# Nanobody substitutions against an agglutinin domain-containing protein

The binder covered a surface of strands and loops on an agglutinin domain-containing protein from Pseudidiomarina aestuarii, where acidic side chains lay alongside prolines and other nonpolar residues. All structures and outcomes came from computational assessment of the interface, not from experiment.

Target sequence: MEFLPKTIAYEGKTYSIHHLHPTNWVLKLSCGKEIKAFIQFRSHCYTDSKPPASREALLLYDLDGNARYFCTKRYRLSRRLKSWFLNWSGEICFLSPTERGHQHWIVVESDEGEQVKVVFKITPNIKDDEGVMIVVKTVHAYEWTKPPIYPDDDHLPFSVLVKGTAERQKPVPRKNRGGV

Starting nanobody (VHH): QVQLQESGGGLVQAGGSLRLSCAASGHTFSISTMGWFRQAPGKEREFVGAITWSIGSASYADSVKDRFTISRDNAKNTVYLEMNNLKPEDTAVYYCAAKLVRGRFVNQPDRYDYWGQGTQVTVSS

Modelled complex:
Amino acid sequence: MEFLPKTIAYEGKTYSIHHLHPTNWVLKLSCGKEIKAFIQFRSHCYTDSKPPASREALLLYDLDGNARYFCTKRYRLSRRLKSWFLNWSGEICFLSPTERGHQHWIVVESDEGEQVKVVFKITPNIKDDEGVMIVVKTVHAYEWTKPPIYPDDDHLPFSVLVKGTAERQKPVPRKNRGGV
Amino acid sequence: QVQLQESGGGLVQAGGSLRLSCAASGHTFSISTMGWFRQAPGKEREFVGAITWSIGSASYADSVKDRFTISRDNAKNTVYLEMNNLKPEDTAVYYCAAKLVRGRFVNQPDRYDYWGQGTQVTVSS
């Protein structure tokens, strides 16, 4: 778990981080089922690895001790994370392997028309037999081709991922990548 | 790539009904939202309604909300616009459009990635 500050002072303004502190959401699936989710966020949701080109650089450190810089664009996007997740029951999630399993990602459109990539991990909640834990790792602008072309990677609907995780089942790979 | 083909346009008397179809082909799994738009002569393209691909949740412009219904047939990768109680002001070329990236503003034409060729609907008085 990464412990995030309550606020960040930057360029004479105070940015509240309260929307990125651990919380509980209720995810309503398309089948009508409701799943409790314990949500945690990483500091990459409001920081970038590169300092801003023409603005003040505010140095921060992530959970692993890597240098990061406060990013006002990511901060703005991070304020949409709750509404996005609560409305994602039918969205397609992609899988990427990691050292300890898989992380998932979805692309959404911001209100400003930006393509935004959200990366997260989801696991069963050991303290809630019917619940899940979600760690939102990052949110950032992501430039696909115009028009977008989705990769031919493994994918499944978010609702299927959430339900399967709550039932302690492994994600099911896409079955039609060249056959049954 | 996604290809869209509208059908079902034509001439109908005021008070009548018409159903438009939009068949999607190609990489249809990538579609997030299907929209219906219309354009009357001398006017800008206008939002009619939209439906989410996976859930089937529909939204409508206020001018058509109680008269038009959008539905989806998943097996045929087709969306429908059922228009009832048609009025002369509904006369327009009707377009379907596909939006690949989920977004809140489904009523803005520039947020859509692929478009059909359009089908003419004419409502006589």

Residues are numbered sequentially along each chain, not by an antibody scheme. Each variant was made from, and compared with, the best design up to that point, called the baseline.

## 1. R102P

Introducing R102P improved predicted binding. In CDR3, the arginine had rested against target E91 and formed a salt bridge with it. Proline gave up the bridge but kept both the packing and a main-chain hydrogen bond with target E109. Its ring may have steadied the loop in a suitable shape, although the contacts alone did not explain the gain. R102P was carried forward.

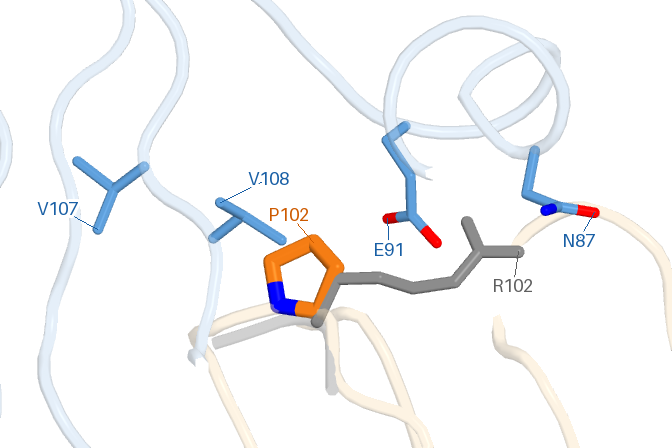
R102P near target N87, E91, V107 and V108, with the old side chain gray, the new one orange and target residues blue. Dashes in these pictures mark polar contacts in a single prediction; the text counts only contacts that most of the models share.

## 2. F29S

The sequence containing F29S was predicted to bind far more loosely. The CDR1 phenylalanine had lain against target I92 and H155, and with serine the nanobody could not be placed reliably. This baseline apparently depended on the nonpolar contact of the ring, and F29 stayed.

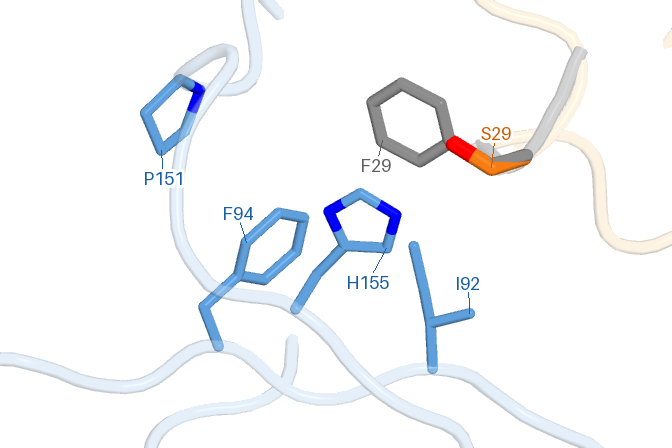
F29S laid onto the baseline pose, near target I92, F94, P151 and H155.

## 3. D110Q

The predicted affinity of the D110Q variant came out about even with the baseline. Neither side chain at this CDR3 position made lasting contact with the target, which probably explained why removing the charge mattered little. The substitution was not kept.

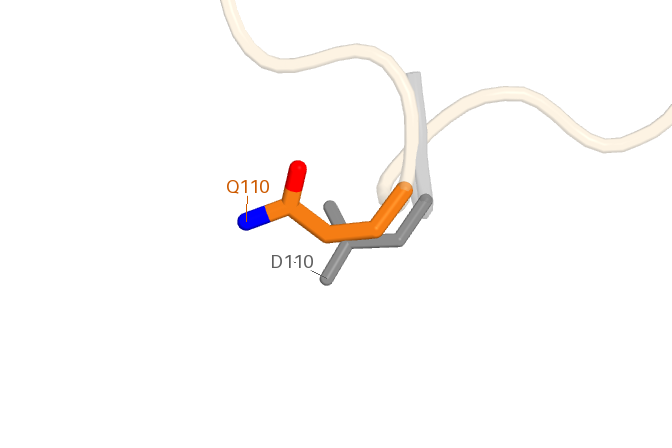
D110Q, with no target residue close enough to be drawn.

## 4. P102L+G103N+R104H

The P102L+G103N+R104H variant was computed to bind much worse and was dropped. In the baseline CDR3, P102 had contacted target E91 and E109, G103 had grazed target E109, and R104 had formed a salt bridge with target D111, despite lying near the target's like-charged R80. No dependable binding mode emerged for the variant. An altered loop shape or the loss of the positive charge could have been responsible, but the effects could not be separated.

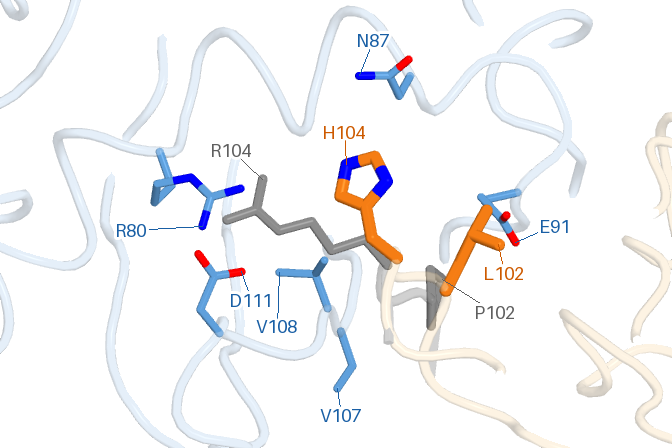
P102L and R104H laid onto the baseline pose, near target R80, E91, V107 and D111.

## 5. S54A+R111M+Y114I

For S54A+R111M+Y114I, the prediction was a large regression from the baseline. S54 in CDR2 had hydrogen-bonded to the backbone of target G90. In CDR3, R111 had made a salt bridge with target E109 and a hydrogen bond to the backbone of target D111, while Y114 had leaned on target P147. The replacements lacked those polar groups and the aromatic ring, and the variant's placement was uncertain. No single substitution could be blamed, and none was kept.

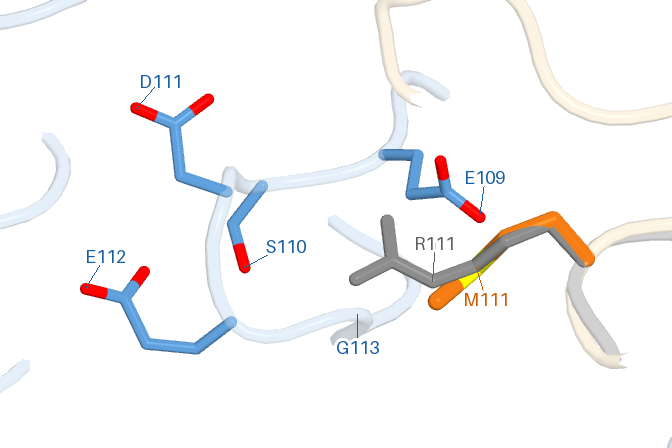
R111M laid onto the baseline pose, beside target E109 through G113.

## 6. F29D

Introducing F29D brought a steep decline in predicted binding. The ring that had met target I92 and H155 was again absent, and the model found no convincing arrangement of the complex. Like serine, aspartate was presumably too small and polar to supply the packing that this baseline relied on. It was discarded.

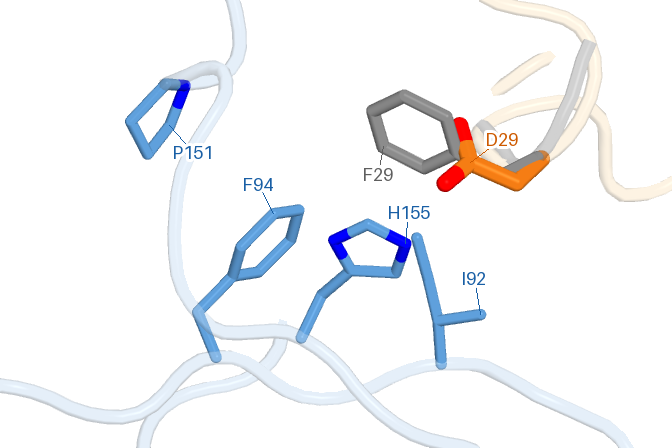
F29D laid onto the baseline pose, near target I92, F94, P151 and H155.

## 7. F105K

The sequence containing F105K was modelled as binding far more loosely and was set aside. F105 in CDR3 had sat against target D111, whereas the lysine variant had no well-defined position on the target. A positive charge might have seemed a natural partner for aspartate, but the result suggested that the ring's broad surface, or its support of the loop, mattered more.

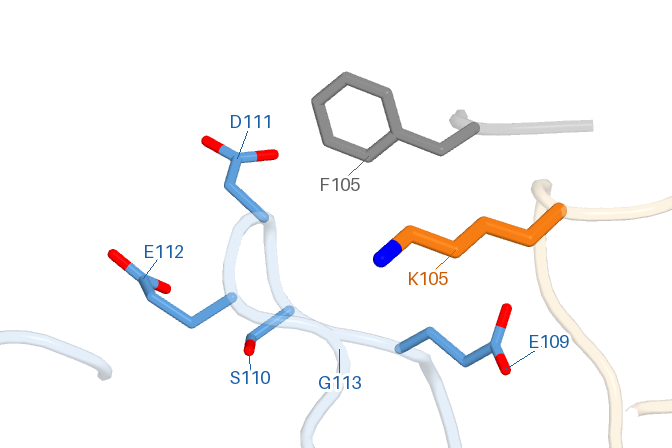
F105K beside target E109, S110, D111, E112 and G113.

## 8. D113I

The computed affinity of the D113I variant fell far behind the baseline. D113 in CDR3 had touched target P147, and with isoleucine the docking became unreliable. That contact did not explain the loss, since a nonpolar side chain can ordinarily pack against proline. Aspartate, which was retained, may have helped to shape the loop.

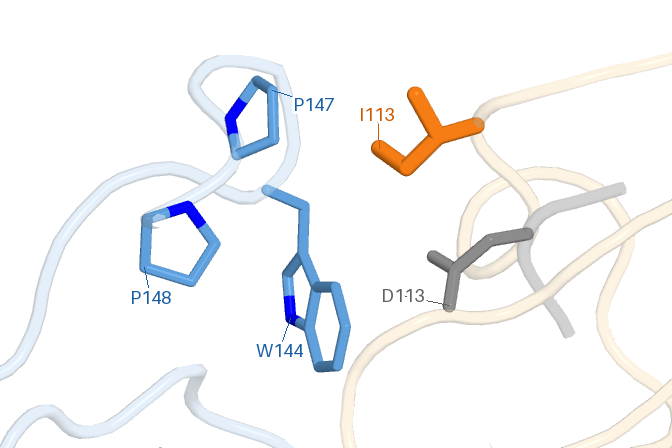
D113I near target W144, P147 and P148.

## 9. S30I+T52K+S54R

The S30I+T52K+S54R variant was predicted to bind better and became the baseline. In CDR1, I30 lay against target Y150, as serine had. In CDR2, T52 had lacked a consistent partner, whereas K52 reached target E91 to form a salt bridge. R54 also paired with target E91, preserved the serine's hydrogen bond and packing with target G90, and added contact with target I92.

Long, positive side chains plausibly suited this glutamate, which had lost its salt bridge to the binder with R102P. Because the three substitutions arrived together, their individual contributions remained unknown.

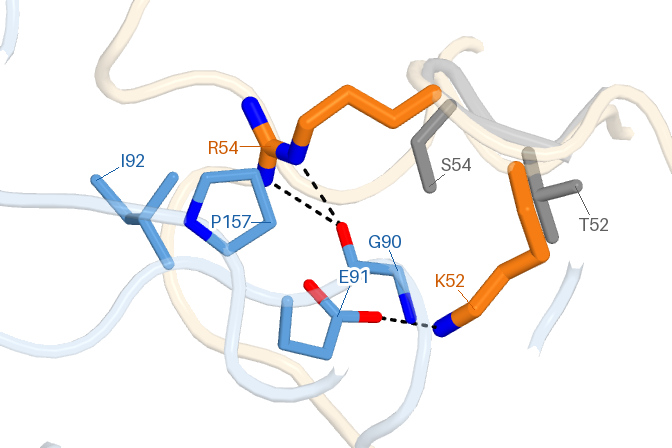
S54R and T52K near target G90, E91, I92 and P157.

## 10. F29S

On this baseline, F29S registered a predicted improvement and was carried forward. F29 had been nestled against target I92, F94 and H155, whereas serine hydrogen-bonded to H155. Binder I30 took up contact with target I92 as binder R54 released it. Hydrogen bonds from the backbone of binder L100 to target Y150, and from binder R111 to the backbone of target D111, were lost.

The same substitution had been very damaging in variant 2, and the only difference in sequence was S30I+T52K+S54R. Isoleucine may have taken over the ring's nonpolar role, or the CDR2 salt bridges may have made the ring dispensable.

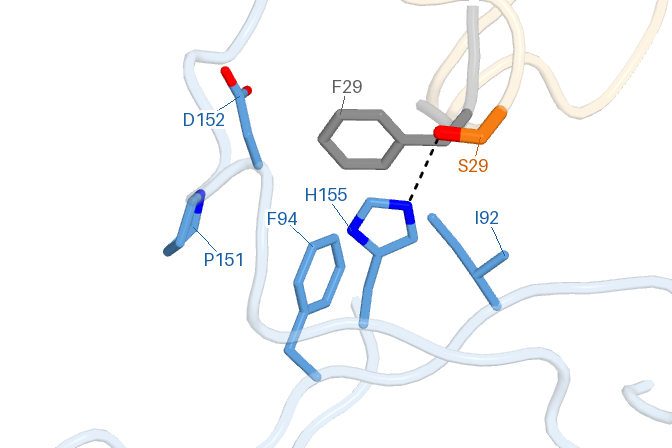
F29S near target I92, F94, P151, D152 and H155.

## 11. L100F

Introducing L100F lowered predicted binding. The CDR3 leucine had rested on target P148, while phenylalanine met target I149 and P151 instead. Elsewhere, binder I30 gained contact with target H155, binder R54 regained target I92, and binder R104 added a backbone hydrogen bond to target E109.

However, binder S32 and K52 lost their polar links to target E91, and R54 lost its hydrogen bond to target G90. The larger ring seemed to shift the nanobody at the expense of more valuable interactions, so leucine stayed.

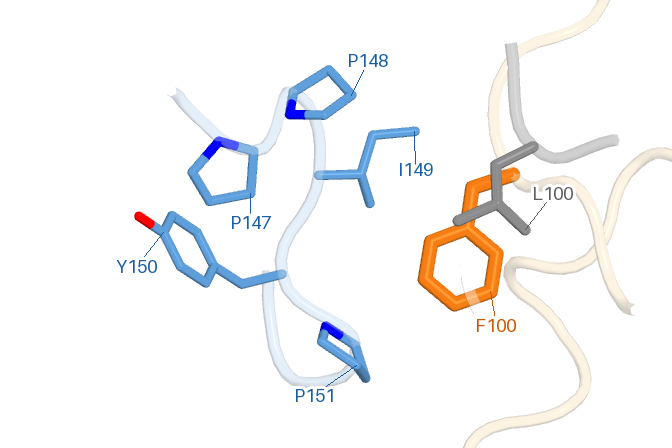
L100F beside target P147, P148, I149, Y150 and P151.

## 12. H27N+I30G+S32M

The sequence containing H27N+I30G+S32M was predicted to bind much more loosely and was not kept. Within CDR1, H27 had only brushed target H155, I30 had covered target I92 and Y150, and S32 had hydrogen-bonded to target E91. The variant could not be positioned with confidence. Removal of the isoleucine side chain or the serine hydroxyl offered plausible explanations, though neither was tested alone.

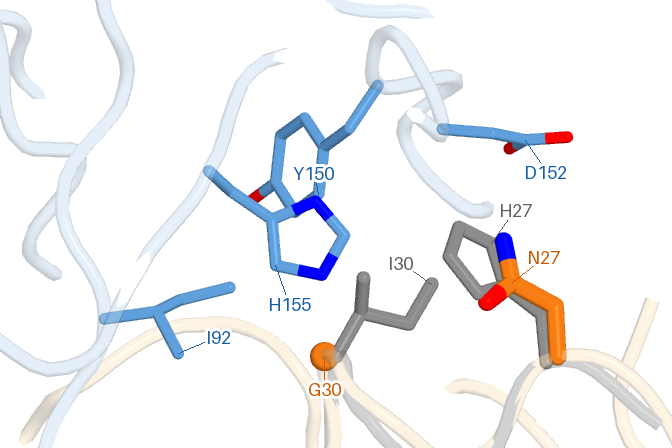
I30G and H27N laid onto the baseline pose, near target I92, Y150, D152 and H155.

## 13. R111S

The modelled affinity of the R111S variant came out far behind the baseline. Arginine had lain along target E109 and formed a salt bridge with it, and serine left the complex without a credible geometry. The short, neutral side chain probably lacked both the reach and the charge for this site. The baseline stood.

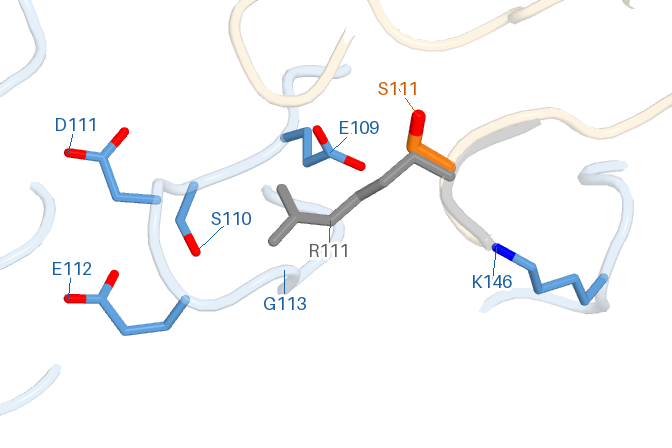
R111S laid onto the baseline pose, near target E109, D111, E112 and K146.

## 14. L100I+R111P+Y114P

The L100I+R111P+Y114P variant was computed to bind far worse and was discarded. Binder L100, R111 and Y114 had engaged target P148, E109 and P147, respectively, and no trustworthy placement remained. Besides removing a charge and an aromatic ring, the prolines may have distorted CDR3. Replacing R111 alone had already been very costly, so the result said little about the other two positions.

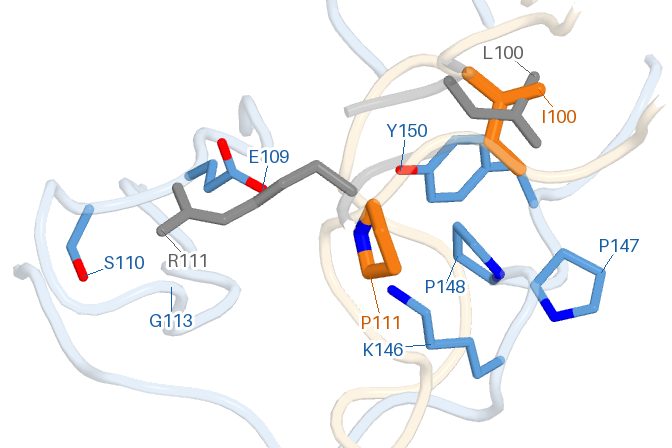
R111P and L100I laid onto the baseline pose, near target E109, P147, P148 and Y150.

## 15. R111N

For R111N, the predicted result was a large regression. The arginine's pairing with target E109 gave way to an uncertain binding mode. Asparagine can donate hydrogen bonds, but polarity without length or charge appeared insufficient, and R111 stayed.

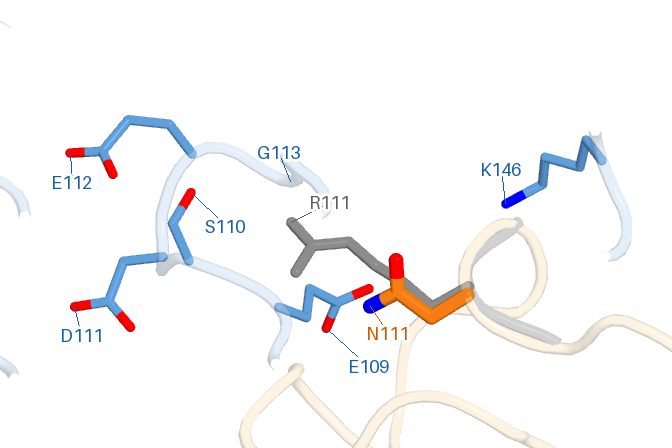
R111N laid onto the baseline pose, near target E109, S110, D111 and K146.

## 16. R111Y

Introducing R111Y caused a sharp decline in predicted binding. Tyrosine offered bulk and a hydroxyl in place of the arginine that had held target E109, yet the nanobody again lacked a reliable fit. Together with serine and asparagine, this pointed to a need for positive charge on a long side chain. The baseline was unchanged.

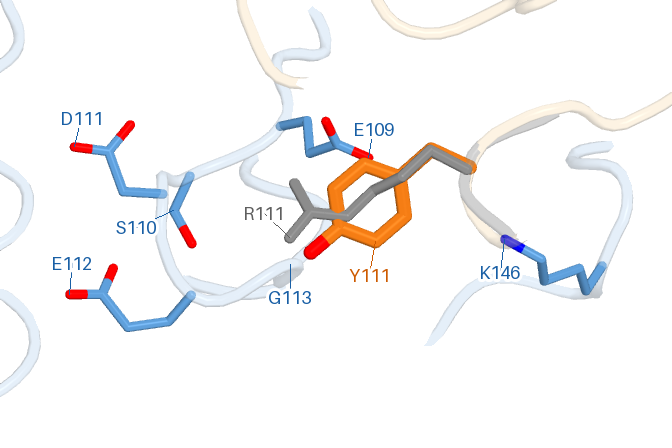
R111Y laid onto the baseline pose, near target E109, D111, G113 and K146.

## 17. K99Y

The sequence containing K99Y was predicted to bind far more loosely. K99 in CDR3 had formed a salt bridge with target E109, and tyrosine made a hydrogen bond to the same residue. A neutral donor was apparently a poor replacement for the charge, even though it reached its partner. Lysine was retained.

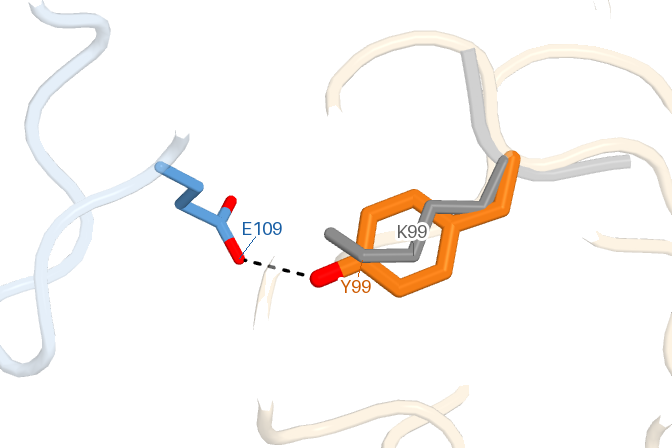
K99Y beside target E109.

## 18. K99G+P102A+G103Y

The computed affinity of the K99G+P102A+G103Y variant fell far below that of the baseline, which was kept. Binder K99 had paired with target E109, and G103 had lightly touched it. Binder P102 had fitted against target W88 and E91 while hydrogen-bonding to the E109 backbone. The variant yielded no dependable complex. Losing lysine may have been enough, although a looser loop or crowding by tyrosine could also have contributed.

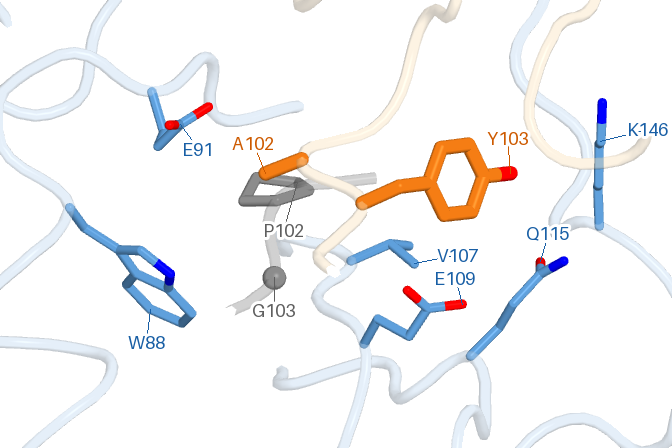
P102A and G103Y near target W88, E91, V107, E109, Q115 and K146.

## The resulting design

The best design carried F29S+S30I+T52K+S54R+R102P, from variants 1, 9 and 10. It was predicted to bind far better than the starting nanobody, with a confidently modelled interface.

Final sequence: QVQLQESGGGLVQAGGSLRLSCAASGHTSIISTMGWFRQAPGKEREFVGAIKWRIGSASYADSVKDRFTISRDNAKNTVYLEMNNLKPEDTAVYYCAAKLVPGRFVNQPDRYDYWGQGTQVTVSS

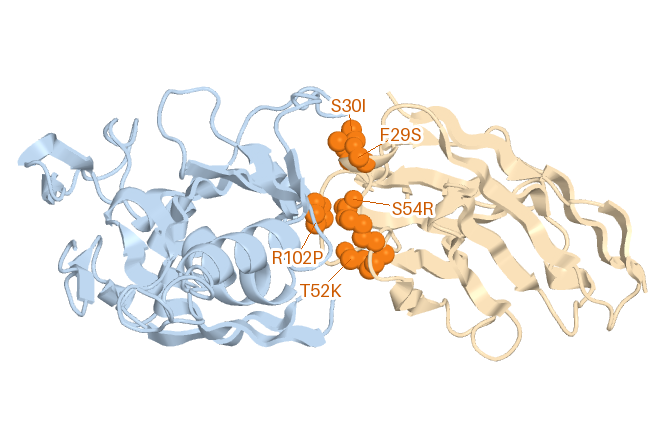
The whole final complex, with the target pale blue, the binder pale orange and the side chains that differ from the start as orange spheres.

## What the target wanted from a binder

The predictions favored long, positive side chains facing the target's acidic residues. The evidence was clearest for binder K99 and R111 at target E109, where every single replacement tried was very costly. Binder K52 and R54 at target E91, and binder R104 at target D111, fitted the same pattern but were changed only in combinations.

Around these charges, the favored CDR3 placed L100 on target P148, V101 along target V107 to E109, P102 against target W88 and E91, F105 on target D111, and D113 and Y114 on target P147. In CDR1, nonpolar I30 covered target I92 and Y150, while small, polar S29 and S32 hydrogen-bonded to target H155 and E91, respectively.

The predictions argued against neutral residues at binder positions 99 and 111, a bulky phenylalanine at 100, lysine at 105 and isoleucine at 113. They also disfavored giving up the ring at position 29 on its own: serine helped there only once I30, K52 and R54 were in place.